Interviewer: The target is the Leptospira motility quorum-sensing regulator/GCU-specific mRNA interferase toxin: MEKRVCHYPLKKIKELITEGKFSITKNAQKTAIEQFGYGETEIINEVLNLHNSDFFKSMTSHNNHLLWHDVYKKEGNNYKLYIKIQISNSNTLVISFKGDESL

The starting design is a 63-residue minibinder: MTPAELGAAIRAAVRDIMQDRRLSRKGKLRRLIALQAKYAGNPTIFRHLTYALEVVFPGDDDQ

Here is the predicted structure of the unmutated complex.
């Protein structure tokens, strides 16, 4: 299930990060290093630099149709980025951080 | 070279190692360890490389 309106306000996503209330999935950590050499600091800086105009879509989780994920796409310094984020238990969770291969 | 420029160069070096199809998994590990050792005197770079090693080469083989 998809929609073209964000499910989580970007302002709140960033607010939780600045409060230290965030985590990054192991898969997002791995792809960030493999594709960009990016550690946690670089992942978080890219999220903090997102704009509402970078929003692409919101989609439900494959395993839980009540759980929404917001997808952002942006040009990074040398990369086109695909970033998938949710808010869970009052924490920002970065679910995906990888190169954008879609047209 | 500025600290920001060095950080960017290190991140690019990590990416290039991980994406080098000519390197085996052990070859990638050795290259990252060598890079980490080279920058042992730079806490920011050393910490980044330690994190990268732990994420992409987790210690499942404790022996």
């Amino acid at each position: 299930m998809e929609k073209r309106v964000c499910h989580y306000p970007l302002k709140k996503i960033k607010e939780l990060i600045t409060e230290g209330k965030f985590s990054i999935t192991k898969n997002a950590q791995k792809t960030a290093i493999e594709q960009f050499g990016y550690g946690e600091t670089e992942i978080i800086n890219e999220v903090l630099n997102l704009h509402n105009s970078d929003f692409f879509k919101s989609m439900t989780s494959h395993n839980n149709h009540l759980l929404w994920h917001d997808v952002y796409k942006k040009e990074g310094n040398n990369y086109k980025l695909y970033i998938k984020i949710q808010i869970s238990n009052s924490n920002t969770l970065v679910i995906s951080f990888k190169g954008d291969e879609s047209l | 070279m500025t600290p920001a420029e060095l950080g960017a160069a290190i991140r690019a070096a990590v990416r290039d190692i991980m994406q080098d199809r000519r390197l085996s998994r052990k070859g990638k590990l050795r290259r990252l360890i060598a890079l980490q050792a080279k920058y042992a005197g730079n806490p920011t770079i050393f910490r980044h490389l330690t994190y990268a090693l732990e994420v992409v080469f987790p210690g499942d083989d404790d022996q």

Where do they meet?

Designer: Mainly at the target's G37–Y38–G39 loop and its flanking helices. The binder's first helix contributes R11, V14, R15 and M18, and its third contributes H48, Y51, A52, V55 and V56. All structures and binding effects here are model predictions, so experiments might disagree.

Interviewer: Call the best design so far the template. Is the R11→M + R15→L variant a poorer binder than the template?

Designer: Yes, it is predicted to be far poorer. In the template, R11 lies against target G37, Y38 and E42, forming a salt bridge with E42. R15 rests on target Q35 and F36 and hydrogen-bonds to Y79. The hydrophobic replacements can make neither polar interaction, and no reliable pose emerges, but this trial cannot separate their effects.

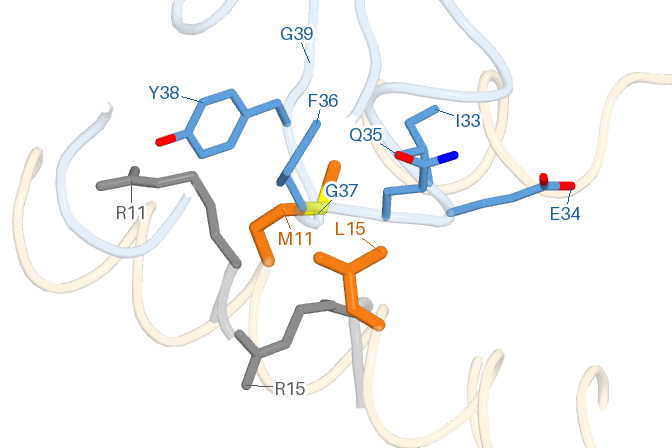
R11→M + R15→L overlaid on the template's pose near target I33 through G39, with old side chains gray, new ones orange and target residues blue. Only one of the repeated predictions is pictured each time, with dashes for its possible hydrogen bonds; a bond that most other predictions lack is treated as absent in the text.

Interviewer: Would R11→Y bind better or worse than the template?

Designer: Much worse, by prediction. The binder has no convincing placement. Tyrosine can pack and hydrogen-bond, but it lacks the positive charge that probably suits target E42.

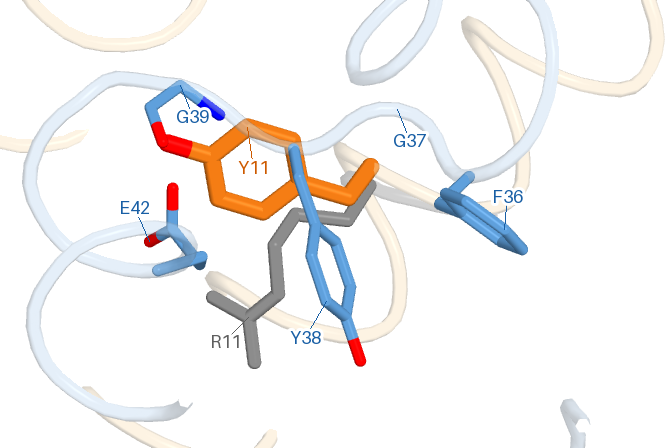
R11→Y overlaid on the template's pose near target G37, Y38 and E42.

Interviewer: Does R11→K + Y51→W reduce binding?

Designer: Yes, it sharply reduces predicted binding. Lysine keeps the salt bridge to target E42 and the contact with G37, but loses Y38. On the third helix, tryptophan still covers target Q29, I33 and G39, but loses tyrosine's hydrogen bond to Q29. Either loss could matter.

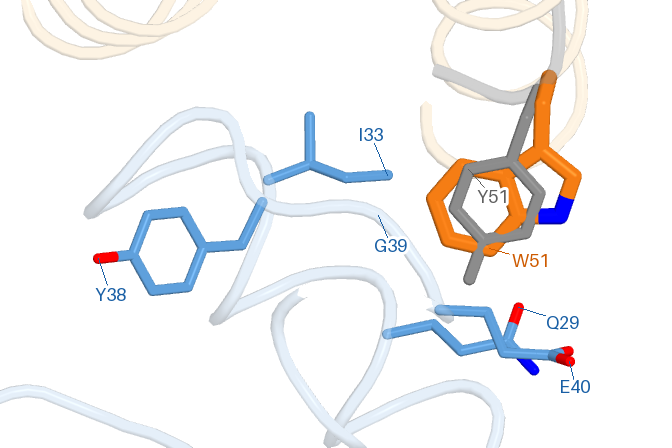
Y51→W beside target Q29, I33 and G39.

Interviewer: Does the A52→L variant bind more tightly than the template?

Designer: No, far less tightly in the model. This third-helix alanine sits against target I33, and with leucine the pose becomes uncertain. I infer that the surfaces approach too closely for a bigger side chain.

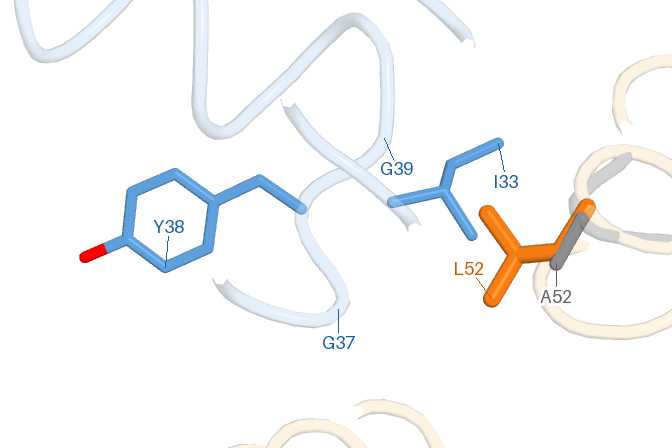
A52→L beside target I33, G37, Y38 and G39.

Interviewer: How would you describe the impact of V14→Y on binding?

Designer: Strongly negative, the prediction suggests. V14, on the first helix, touches target G37, which has no side chain and so allows a close approach. A bulky ring probably cannot fit there, and no dependable pose is found.

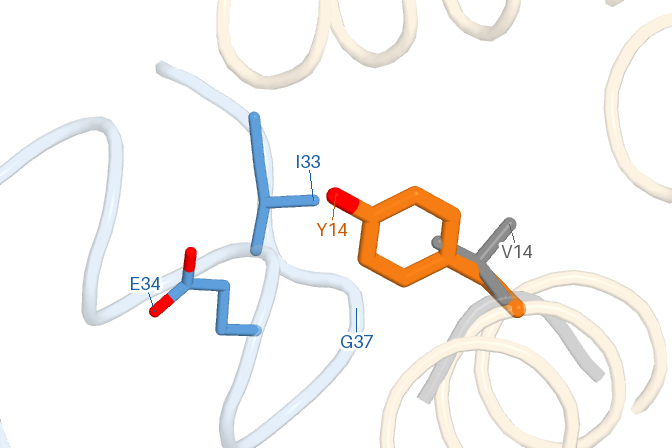
V14→Y overlaid on the template's pose near target I33, E34 and G37.

Interviewer: Tighter or looser binding after Y51→M?

Designer: Much looser, as computed. Y51 spreads across target Q29, I33 and G39 while hydrogen-bonding to Q29. Methionine offers neither a flat ring nor a hydroxyl, which may explain why the binder cannot be placed with confidence.

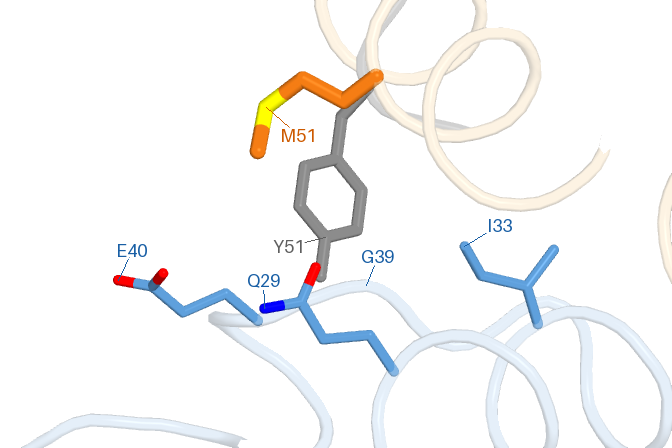
Y51→M beside target Q29, I33, G39 and E40.

Interviewer: Does R11→K alone make a poorer binder?

Designer: Yes, a far poorer one is predicted. This time there is no trustworthy pose, so the lysine salt bridge in the paired trial deserves caution. Charge alone seems insufficient. Arginine's longer reach and broad guanidinium group may let it engage target E42 and Y38 together.

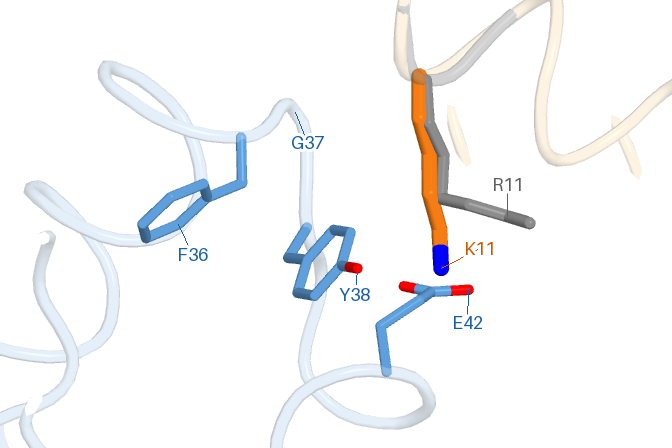
R11→K overlaid on the template's pose near target G37, Y38 and E42.

Interviewer: Would H48→Q bind better or worse than the template?

Designer: Worse, though the predicted loss is less severe. H48, on the third helix, hydrogen-bonds to the backbone of target G37, whereas glutamine makes no lasting contact. Glutamine can form hydrogen bonds too, so the more rigid histidine probably positions its donor better.

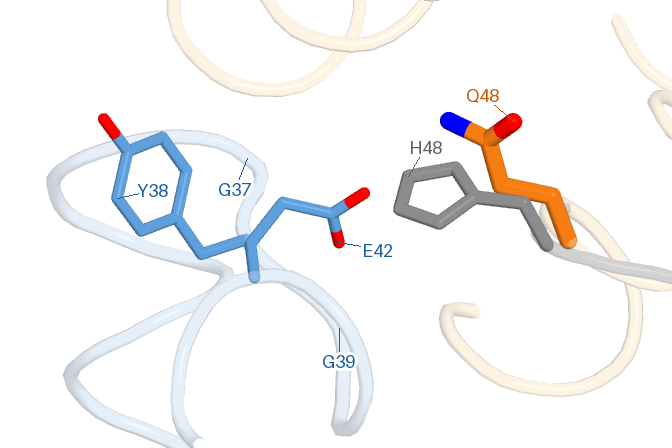
H48→Q beside target G37, Y38, G39 and E42.

Interviewer: Does R11→V + R15→W reduce binding?

Designer: Yes, modelled binding falls steeply. The pose is unresolved. Valine cannot form R11's salt bridge to target E42, and tryptophan may fit poorly where R15 meets target Q35 and F36, but neither substitution can be singled out.

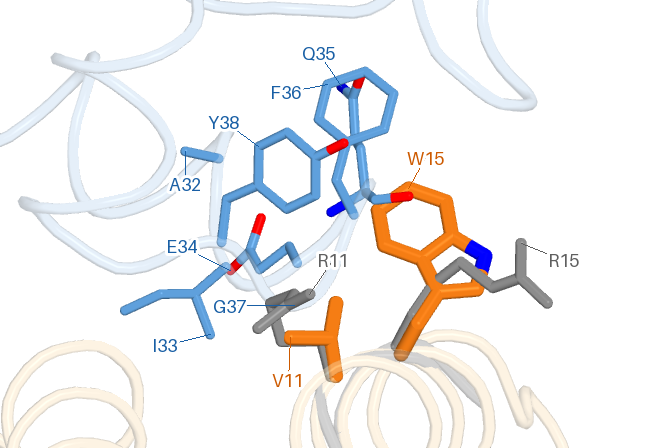
R11→V + R15→W overlaid on the template's pose near target A32 through Y38.

Interviewer: Does the R15→K variant bind more tightly than the template?

Designer: No, it is expected to bind far less tightly. The charge survives, yet no reliable pose does. Arginine's flat, multi-donor tip may be what lets it lie along target Q35 and F36 and reach Y79.

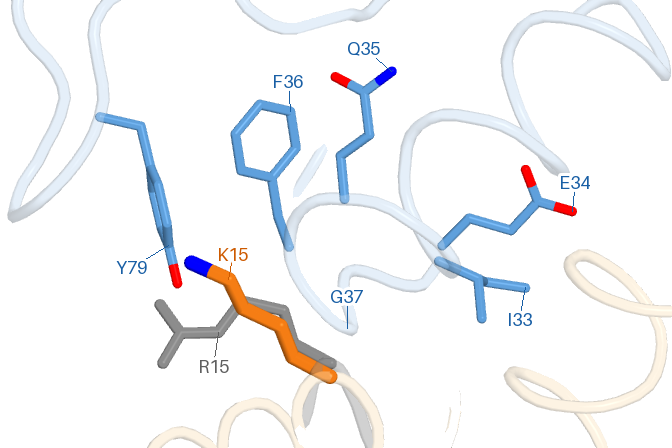
R15→K overlaid on the template's pose near target Q35, F36 and Y79.

Interviewer: What is the impact of R15→I on binding?

Designer: Most likely very negative, going by the model. Isoleucine is short, branched and unable to hydrogen-bond to target Y79, and the binder's placement becomes doubtful. Taken with lysine, this suggests that neither hydrophobicity nor charge replaces arginine's shape.

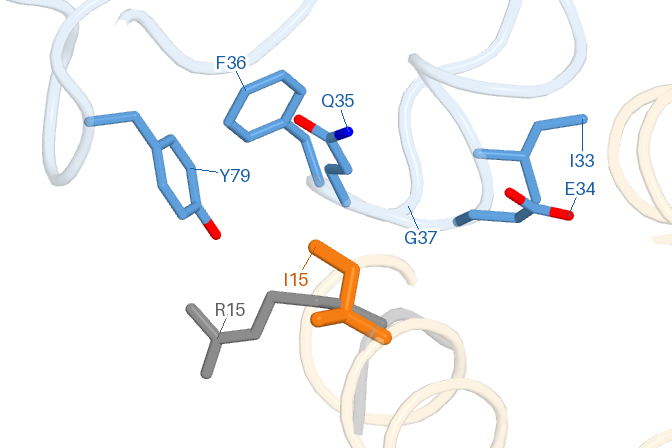
R15→I overlaid on the template's pose near target Q35, F36 and Y79.

Interviewer: Tighter or looser after R30→Q + L53→I in the binder?

Designer: Neither, really; predicted binding is about the same. Position 30 is on the second helix and 53 on the third. Neither steadily touches the target before or after, which fits their tolerance. The starting design remains the template.

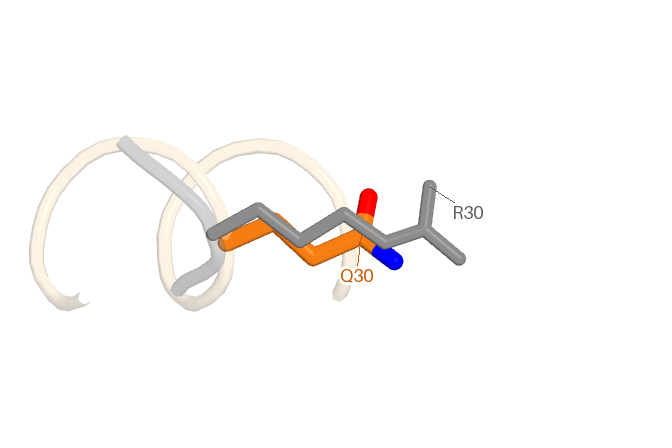
Binder R30→Q, with no target residue close enough to draw.

Interviewer: Is the D60→E variant a poorer binder than the template?

Designer: No, it is a better binder by prediction, and becomes the template. Position 60 lies in the binder's C-terminal loop, where glutamate keeps the charge and adds a methylene group. Neither residue holds a target contact, so the contacts do not explain the gain.

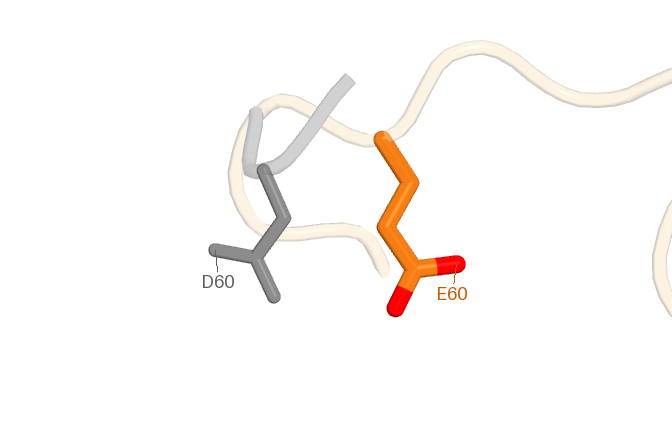
D60→E, with the old binder overlaid on the new pose and no target residue near enough to show.

Interviewer: Would D62→N bind better or worse than this template?

Designer: Better, as modelled, so it is carried forward with E60. It removes a negative charge from the same loop. That might ease repulsion from the site's glutamates, but this is conjecture, since neither aspartate nor asparagine steadily engages the target.

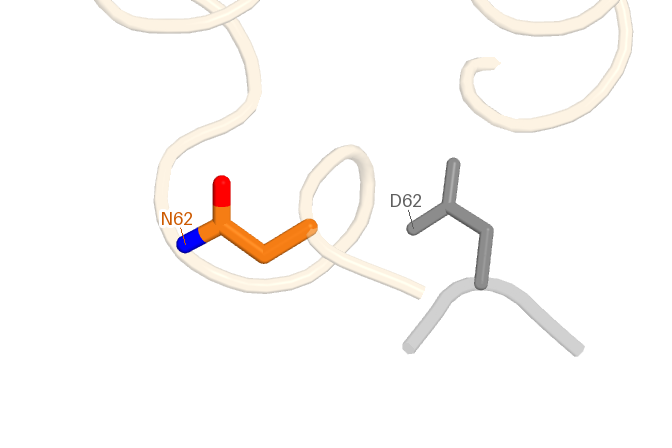
D62→N, with the old binder overlaid on the new pose and no target residue within drawing range.

Interviewer: Does L53→I alone reduce binding?

Designer: No, predicted binding holds about level. Neither isomer makes a persistent target contact. Nearby, binder V56 picks up a contact with target K30, without evident benefit, and the template keeps L53.

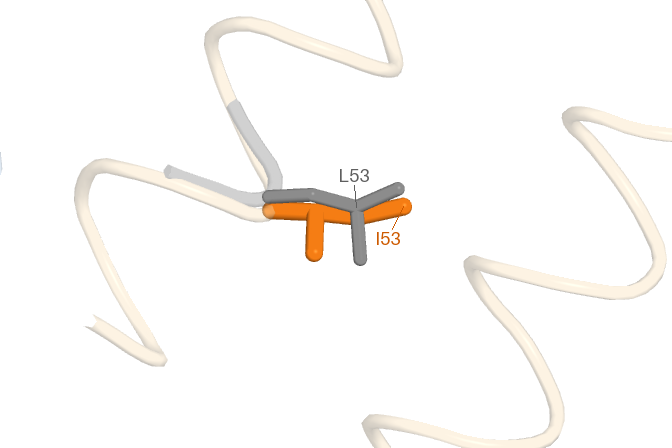
L53→I, with no target residue close enough to appear.

Interviewer: Does the V56→I + D61→E variant bind more tightly than the template?

Designer: Yes, more tightly in the prediction, and both substitutions are kept. On the third helix, valine touches only target I33, while isoleucine also reaches K30 and E34, plausibly meeting the hydrocarbon parts of their side chains. Loop position 61 has no steady contact either way. The broader packing is a tempting explanation, but V56→I is not tried alone, and other loop substitutions help without contacts.

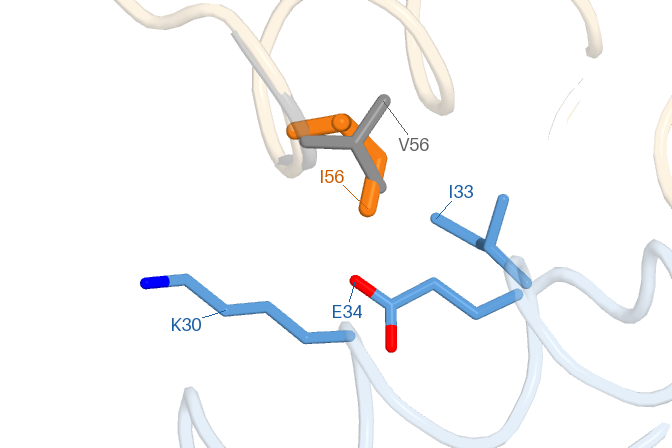
V56→I beside target K30, I33 and E34.

Interviewer: Which design ranks best overall?

Designer: The one carrying V56→I + D60→E + D61→E + D62→N, predicted to bind far better than the start: MTPAELGAAIRAAVRDIMQDRRLSRKGKLRRLIALQAKYAGNPTIFRHLTYALEVIFPGEENQ

Its interface is confidently modelled and retains most starting contacts. Binder Q19 now hydrogen-bonds to the backbone of target E34. R15 still lies on target Q35 and F36 but lacks the bond to Y79, so that bond may not be why arginine is preferred.

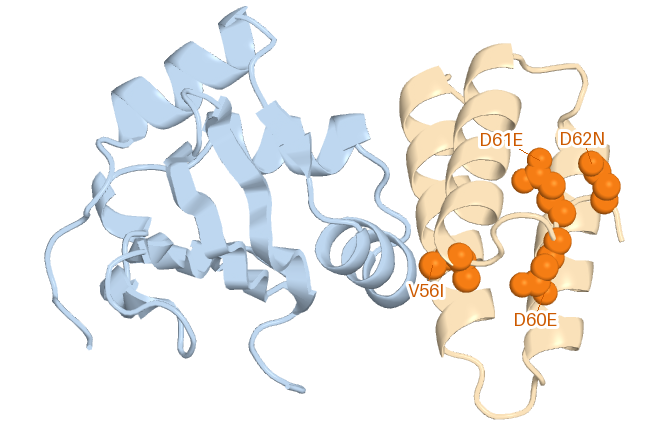
The final complex, with the target pale blue, the binder pale orange and side chains differing from the start as orange spheres.

Interviewer: What does this target want from a binder?

Designer: On the first helix, the predictions favor arginine at 11, against the target's loop and E42, and arginine at 15, along target Q35 and F36. On the third, they favor histidine at 48 for the backbone of target G37, and tyrosine at 51 for packing and a hydrogen bond to target Q29. Compact side chains suit binder positions 14 and 52, while V55 and I56 give hydrophobic cover around target I33. I56 is favored together with E61, and the loop's E60 and N62 help for reasons the contacts leave open. The predictions argue against bulk at 14 or 52, against giving up the hydrogen bonds at 48 and 51, and against replacing either interface arginine, even with lysine.